# Designing a minibinder against the toxin YafO

The target, toxin YafO from Pasteurellaceae: MPAKFTFLPILTNIPYIDRLAVGLALHHDTGKYPDFLGHSGGFEQNAKASDSQLHKIHIALYQNDWTLRTWQKRSGYTRTCDNFVIYVRHFFFDDCFQIIDILTPDAHKTLDSRISHYIELAEQFHALNQQEMSVIDFYTSSHQISKTITLTR

The starting design, a 71-residue minibinder: SPVEDFLEAPKNGQGKYFLDVLAKEAEELGISPDGFDEWLETLTDKDVDQYLNVVKDDFDLSDEEVKEIFR

Predicted starting complex, target first:
């Protein structure tokens, strides 16, 4: 099923948040990497975060991120930096995802202090029923924004 | 240094996984198997740390645990 991405209302005014949502949908649907996204990971050392369907993926945000050797190549698999997009997959509507934070700077160092809060936000998303989910404006890879996104392997 | 630690460490467990990450990267860059060792020698400590983040992320390792990969 095509991935559908939304984001927390508090994130609405972040520049290009809609482009990020479409980019994540493209990544999930194709396995390819928008040029601003990189290596993804789970929370394997934190069972509660992992059970809550939390995900993280690297994102280039600052001019210096783009100059990193791992970001200057054709493949997204090895792109790493110190920023994460934190997002959650819904337990029951498993094609539905929500962006919950853009963790920056020093993401690797600060992540552990934020995990409990991210779990709470993930659980709020899981608590949405079918009717509440039905009124959410989701972004998909078919959105016109996708035409502006360069995919890399 | 991270480069020297990697080059001299036994390749087992997560060290083998890291070598596989580097091999995939070299392949994506068009580097032949014969040129792999020369390519490895072009990597700076910063480069190695960035590639190590792949292992760190895949296994959800701490900075201390990453340092232990080559011990």
């Amino acid at each position: 099923m095509p991935a559908k991405f939304t984001f927390l209302p508090i994130l609405t005014n972040i520049p290009y948040i809609d482009r990020l949502a479409v980019g994540l949908a493209l990544h999930h649907d194709t396995g390819k990497y928008p040029d601003f996204l990189g290596h993804s990971g789970g929370f394997e050392q934190n069972a509660k975060a992992s059970d809550s369907q939390l995900h993280k993926i690297h994102i280039a945000l600052y001019q210096n991120d783009w100059t990193l050797r791992t970001w200057q190549k054709r493949s997204g698999y090895t792109r790493t930096c110190d920023n994460f997009v934190i997002y959650v997959r819904h337990f029951f509507f498993d094609d539905c995802f929500q962006i919950i934070d853009i963790l920056t700077p020093d993401a690797h160092k600060t992540l552990d202090s934020r995990i409990s809060h991210y779990i709470e936000l993930a659980e709020q998303f899981h608590a949405l029923n079918q009717q509440e989910m039905s009124v959410i404006d989701f972004y998909t890879s078919s959105h016109q924004i996708s035409k502006t996104i360069t995919l890399t392997r | 240094s991270p480069v020297e630690d990697f080059l001299e460490a036994p390749k087992n467990g997560q060290g083998k996984y890291f070598l596989d990450v580097l091999a995939k990267e070299a392949e994506e860059l068009g580097i032949s198997p014969d040129g792999f060792d020369e390519w490895l020698e072009t990597l700076t400590d910063k480069d190695v740390d960035q590639y190590l983040n792949v292992v760190k992320d895949d296994f959800d390792l701490s900075d201390e645990e990453v340092k232990e990969i080559f011990r």

The site combined exposed loops with strand residues such as His39 and His58. Initially, the binder's helix 1 lay against target Lys73, Ser75, Tyr77, Thr78 and Arg153. Its helix 3 ran from target Arg69 and Thr70 past Thr80 to His39, His58 and His108, and the following loop met target residues 43–45.

All structures and binding outcomes here are computer predictions, not measurements. Each mutant was made from, and compared with, the best design so far, called the incumbent.

## K24R + D60E

K24R + D60E was predicted to be advantageous and became the incumbent. Binder Arg24 packed on target Tyr77, as lysine had. In the binder's loop, Glu60 kept Asp60's packing on target Gln45 but gave up its other contacts. The pose shifted, and binder Glu25 gained hydrogen bonds to target Ser75, which may explain the benefit.

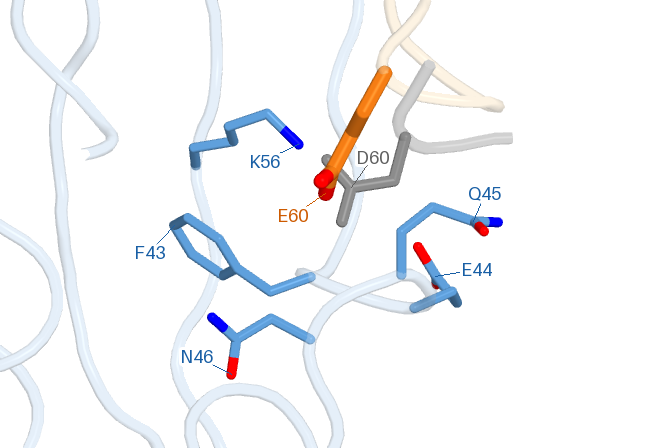
D60E near target Phe43, Glu44 and Gln45, with the old side chain gray, the new one orange and target residues blue. Here and below, any dashes link polar atoms that lie close in one sampled model; the text follows the consensus of the predictions, so the two can differ.

## L29R + D58Q

L29R + D58Q was expected to hurt badly and was discarded. No reliable pose emerged. Binder Asp58 had hydrogen-bonded to target His39, while Leu29 had grazed target Lys73 and Arg153. Arginine may have been repelled by those positive neighbours, or the longer, neutral glutamine may have suited the histidine poorly.

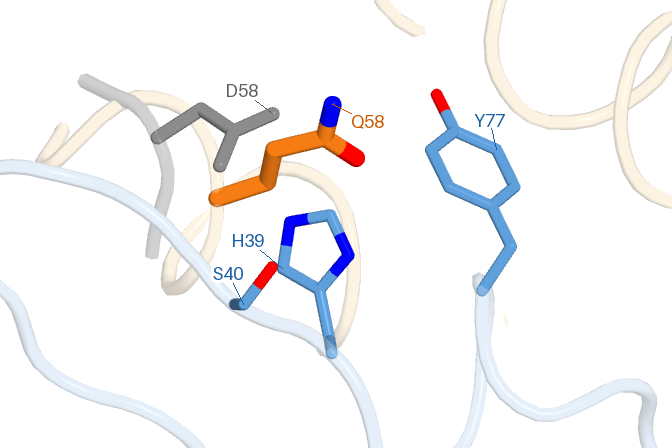
D58Q overlaid on the incumbent's pose, near target His39, Ser40 and Tyr77.

## G13M + N53D

G13M + N53D came out ahead in the prediction, and both substitutions were kept. Binder position 13 made no lasting target contact, and Asp53 packed on target Thr80 as asparagine had. Methionine favors helices more than glycine does, and an added negative charge could suit this arginine-rich region, so either might have helped.

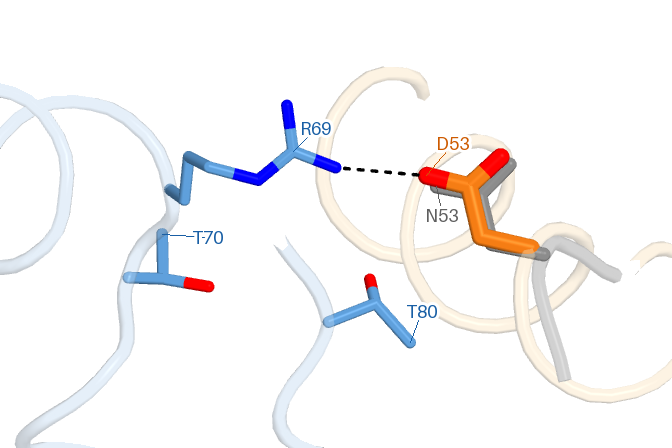
N53D near target Arg69, Thr70 and Thr80.

## E28K + Y51K

The prediction put E28K + Y51K far behind, and it was dropped. Binder Glu28 had touched target Ser75 and Arg153, and Tyr51 had packed on target Arg74 and Thr78. The mutant could not be placed with confidence, plausibly because two lysines now faced a positive surface and an aromatic ring was gone.

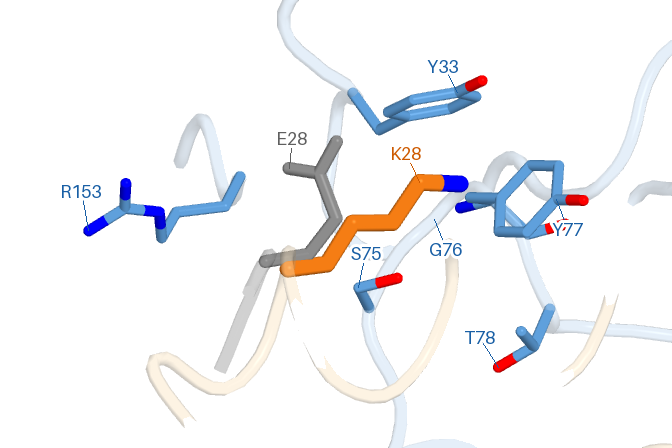
E28K overlaid on the incumbent's pose, near target Ser75, Tyr77 and Arg153.

## E25R + Y51L

E25R + Y51L was predicted to be severely damaging, so the incumbent stayed. The model found no dependable pose. Binder Glu25 had hydrogen-bonded to target Ser75 and Thr78, and arginine cannot stand in for a carboxylate as an acceptor. Leucine also lacked the flat face that Tyr51 had offered target Arg74.

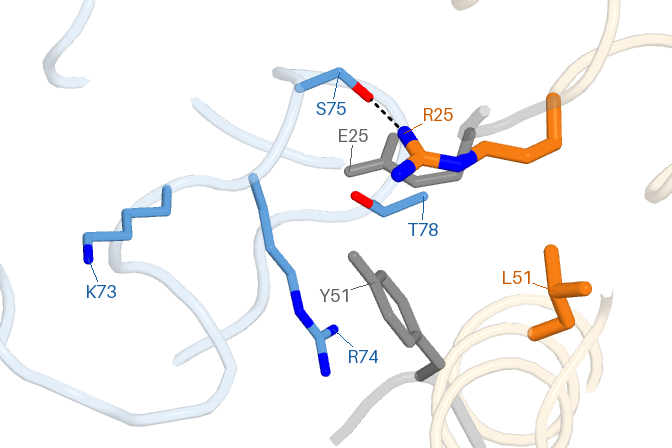
E25R + Y51L near target Lys73, Arg74, Ser75 and Thr78.

## L29F + E60K

L29F + E60K was predicted to weaken binding greatly and was set aside. Binder Lys60 traded glutamate's contacts with target Glu44 and Gln45 for a salt bridge to target Asp112, while Phe29 lost leucine's glancing contacts. The pose shifted, and binder Glu25 let go of target Thr78. The new salt bridge apparently could not repay these losses.

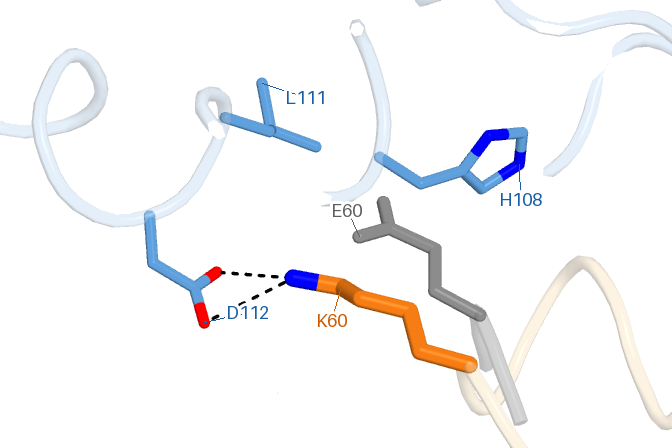
E60K near target His108, Leu111 and Asp112, with the old binder overlaid on the new pose.

## Q14L + K67E

Q14L + K67E was expected to help and replaced the incumbent. Neither binder position, in helices 1 and 4 respectively, touched the target consistently before or after. The contacts did not explain the gain, though an effect on the binder's fold or overall charge was possible.

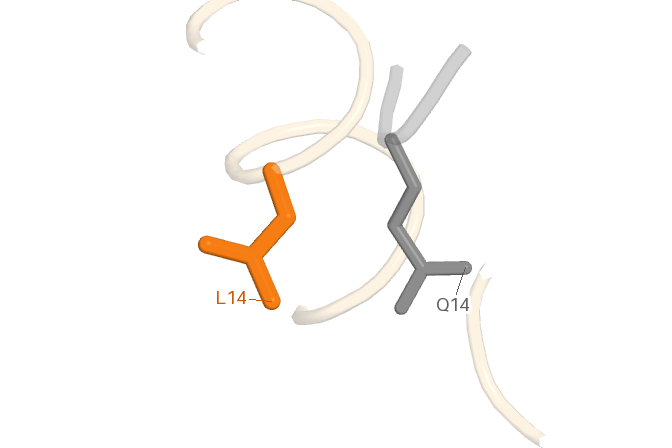
Q14L, with no target residue close enough to draw.

## F18L + E38A

F18L + E38A was predicted to be tolerated, with no real change, and was not adopted. These binder positions, in helices 1 and 2, had no persistent target contact in either form, which probably left room for smaller side chains.

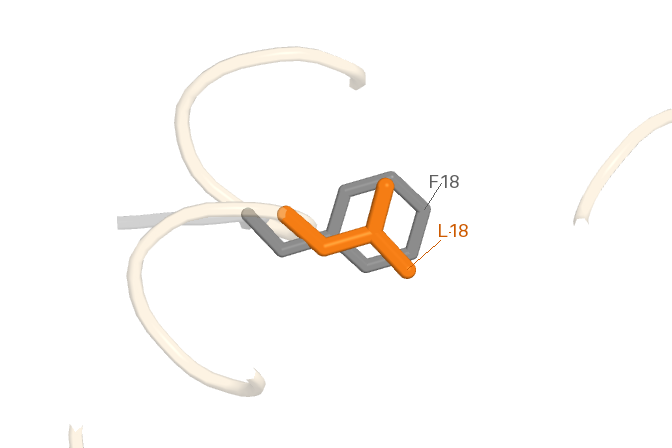
F18L, with no target residue close enough to draw.

## E28Q + Q50Y

E28Q + Q50Y came out far behind in the prediction and was rejected. Its pose was uncertain. In the incumbent, binder Glu28 formed a salt bridge with target Arg153, while Gln50 hydrogen-bonded to target Arg69 and packed on Thr70. Glutamine at 28 removed the charge, and tyrosine may have been too bulky at 50.

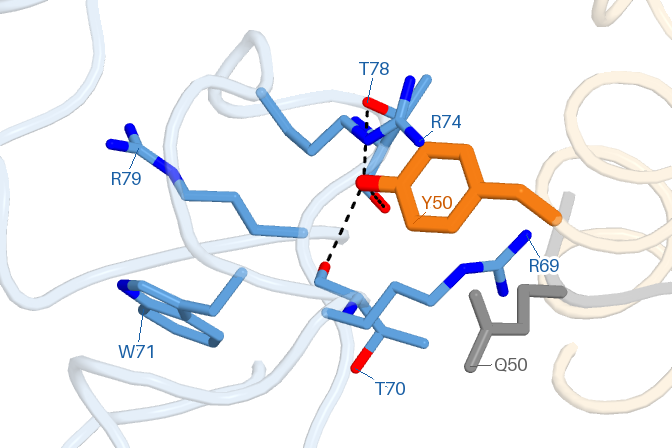
Q50Y near target Arg69, Thr70 and Arg74.

## G15R + L52K

G15R + L52K was predicted to strengthen binding and was carried forward. Neither binder position held a target contact, but nearby Gln50 gained a backbone hydrogen bond to target Arg74, and Asp53 regained packing on target Thr80. The benefit was presumably indirect, perhaps from a steadier helix 1 or a better-seated helix 3.

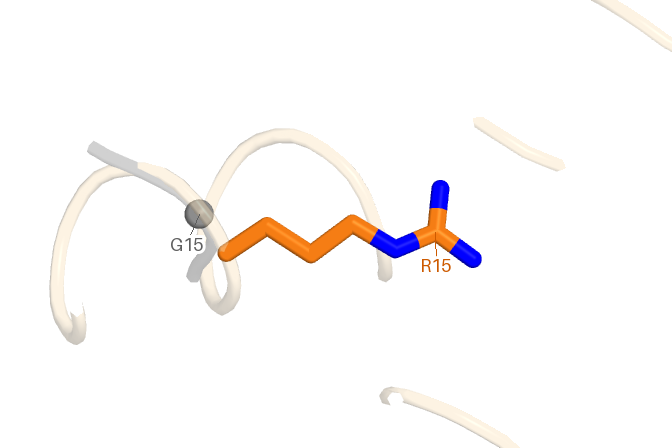
G15R, with no target residue close enough to draw.

## D53N + E60D

D53N + E60D, which restored two starting residues, was expected to hurt considerably and was not kept. Binder Asn53 still packed on target Thr80, and Asp60 recovered contacts with target residues 43–45, but binder Gln50 lost its bond to target Arg74. A richer set of loop contacts did not guarantee a better prediction.

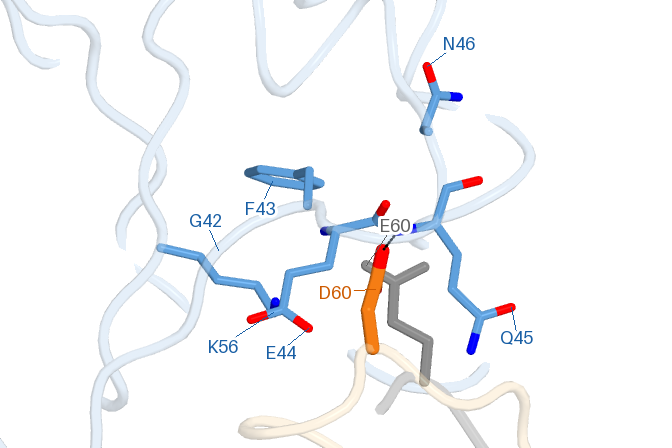
E60D near target Phe43, Glu44 and Gln45.

## R24Q + Y51M

R24Q + Y51M was predicted to be highly damaging, leaving the incumbent in place. Binder Gln24 still touched target Tyr77, and Met51 still touched target Arg74 and Thr78. However, binder Val21 lost Tyr77, and Gln50 lost its bond to Arg74. The slimmer replacements may have supported the surrounding interface less well.

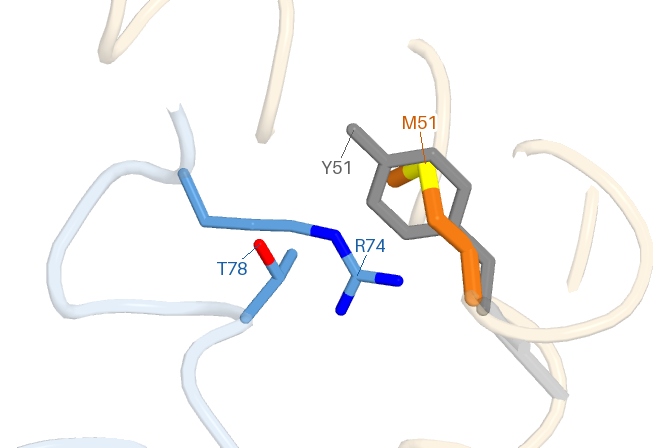
Y51M near target Arg74 and Thr78.

## D58E + F59I

The prediction placed D58E + F59I far behind, and it was discarded. No convincing pose was found. Binder Asp58 had packed and hydrogen-bonded against target His39, whereas Phe59 only brushed target Gln45. Glutamate preserved the charge, so its extra length may have mattered, although losing phenylalanine could also have disturbed the binder's fold.

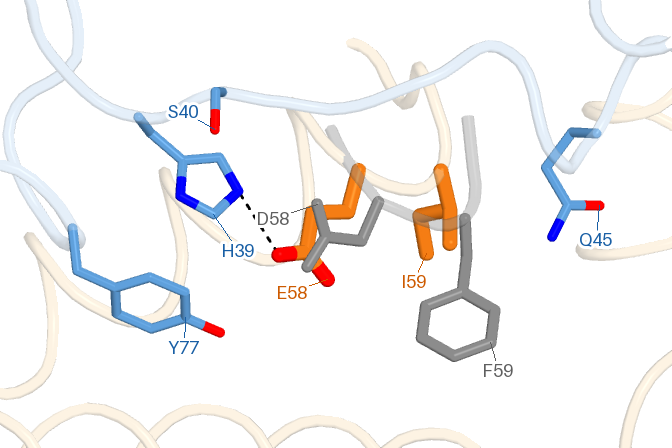
D58E + F59I near target His39, Ser40, Gln45 and Tyr77.

## P10M + E28A

P10M + E28A was predicted to weaken binding sharply and was dropped. Binder position 10 stayed clear of the target. Ala28 made a backbone hydrogen bond to target Arg153 but lost glutamate's packing on Ser75, and binder Asp47 lost its salt bridge to target Arg69. As with lysine and glutamine at 28, the missing acid was a plausible cause.

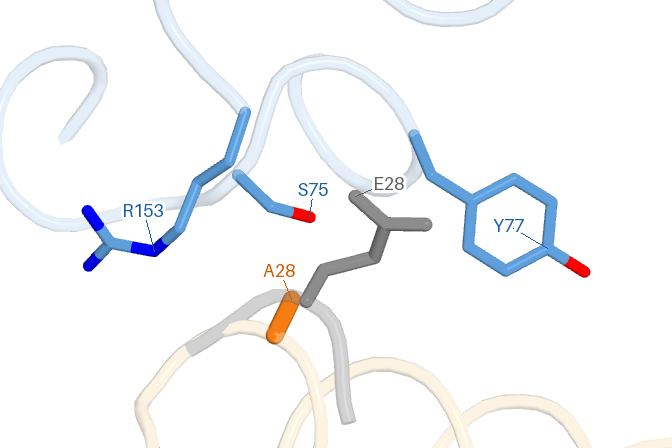
E28A near target Ser75, Tyr77 and Arg153.

## E25V + D47E

E25V + D47E was expected to hurt severely, and the incumbent remained. The mutant had no trustworthy pose. Valine could not make binder Glu25's hydrogen bonds to target Ser75 and Thr78. Lengthening binder Asp47 may also have misplaced the charge that had paired with target Arg69.

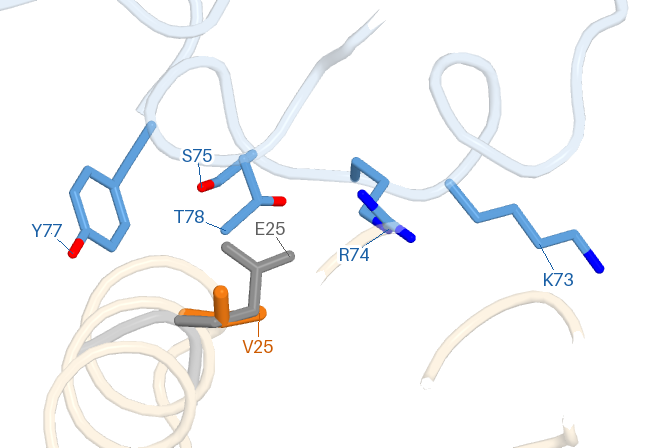
E25V overlaid on the incumbent's pose, near target Ser75, Tyr77 and Thr78.

## R15K + E60D

R15K + E60D came out about level in the prediction and was not taken forward. Binder position 15 remained out of contact. Asp60 packed on target Gln45 as glutamate had, though it sat near the like-charged target Asp112. Since aspartate was tolerated here, D53N became the likelier cause of the loss in D53N + E60D.

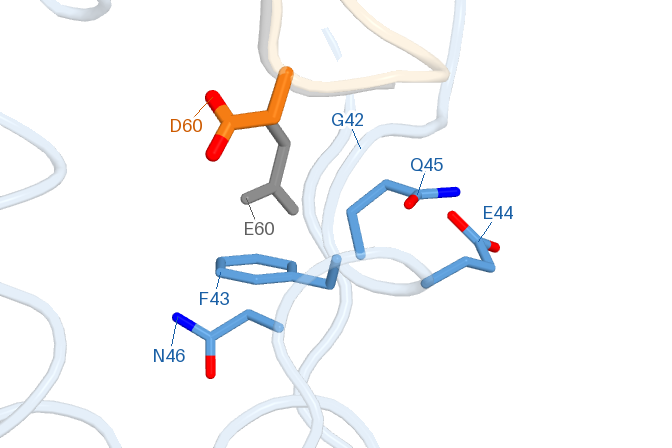
E60D near target Glu44, Gln45 and Asn46.

## V21I + L29E

V21I + L29E was predicted to be very damaging and was rejected. Binder Val21 had packed on target Tyr77 and Leu29 on target Ser75, but the mutant could not be positioned reliably. Arginine, phenylalanine and glutamate at 29 had now all accompanied large losses, suggesting a need for leucine's shape and nonpolar character. Isoleucine may also have crowded Tyr77.

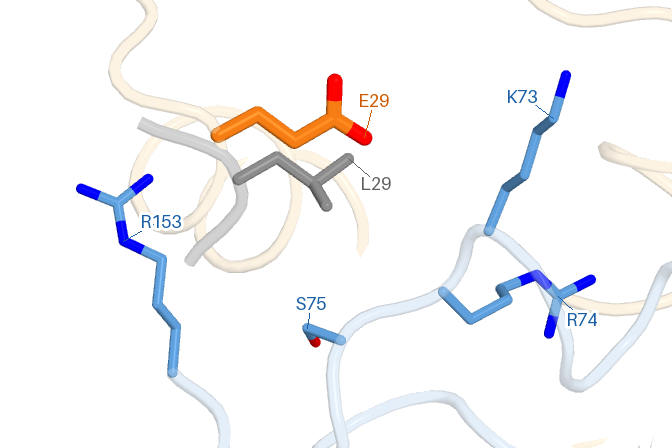
L29E overlaid on the incumbent's pose, near target Lys73, Ser75 and Arg153.

## Q50M + V54L

Q50M + V54L fell far behind in the prediction and was set aside. Binder Met50 kept glutamine's packing on target Arg69 and Thr70 but lost the hydrogen bonds to Arg69 and Arg74. Leu54, like valine, touched target His39 and Thr78. Its greater bulk may have nudged helix 3, since binder Asp53 lost target Thr80 and Asp57 lost its bond to target His58.

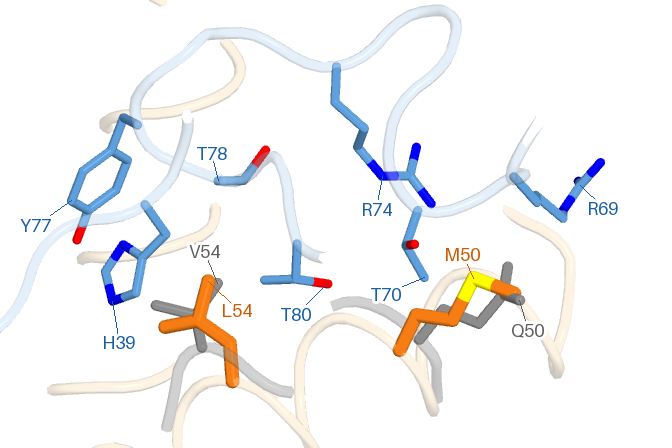
Q50M + V54L near target His39, Arg69, Thr70 and Thr78.

## D47E + E60R

D47E + E60R was predicted to weaken binding substantially and was not kept. Binder Glu47 did not maintain aspartate's salt bridge to target Arg69, and binder Gln50 also lost its bond to that arginine. Arg60 left target Gln45 for His108 and Asp112. As with lysine at 60, reaching Asp112 coincided with losses elsewhere.

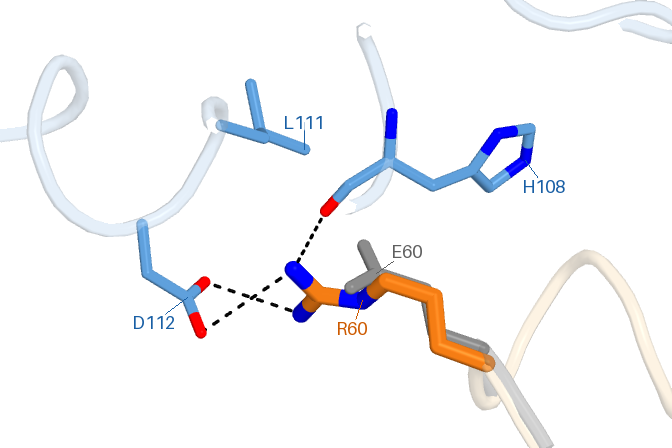
E60R near target His108, Leu111 and Asp112, with the old binder overlaid on the new pose.

## The final design

The best design overall was the incumbent established by G15R + L52K: SPVEDFLEAPKNMLRKYFLDVLAREAEELGISPDGFDEWLETLTDKDVDQYKDVVKDDFELSDEEVEEIFR

It carried G13M + Q14L + G15R + K24R + L52K + N53D + D60E + K67E. It came out far ahead of the start in predicted binding, with a confidently modelled interface.

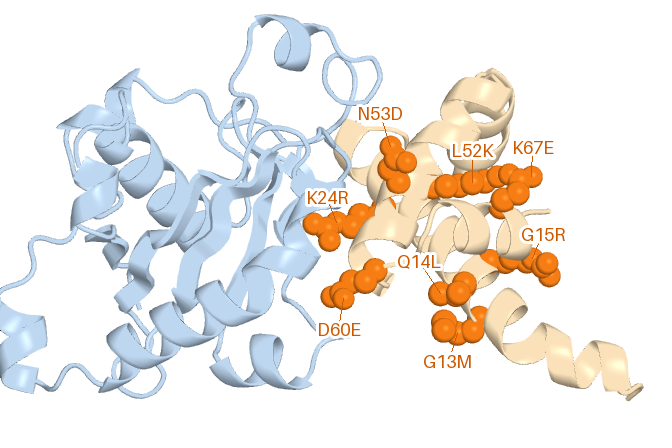
The final complex, with the target pale blue, the binder pale orange and side chains that differ from the start as orange spheres.

## What YafO wants from a binder

Because substitutions came in pairs, preferences at individual positions remain inferences. On binder helix 1, the predictions favor Glu25 as a hydrogen-bond acceptor for target Ser75 and Thr78, with acidic Glu28 and nonpolar Leu29 beside Ser75. Compact Val21 and long Arg24 cover target Tyr77.

On binder helix 3, they favor short acids: Asp47 for target Arg69, Asp53 by Thr80 and Asp58 for His39. Asp57, never varied, bonds to target His58 and His108. Among these acids sit polar Gln50 at target Arg69 and Thr70, aromatic Tyr51 on Arg74 and Thr78, and small Val54 against His39 and Thr78. Binder loop position 60 accepts either acid beside target Gln45.

The predictions argue against positive side chains at binder positions 25, 28, 29, 51 and 60, against replacing Tyr51 with a nonaromatic residue, and against lengthening Asp47, Val54 or Asp58. They leave more freedom away from the interface, where five of the eight retained substitutions lay.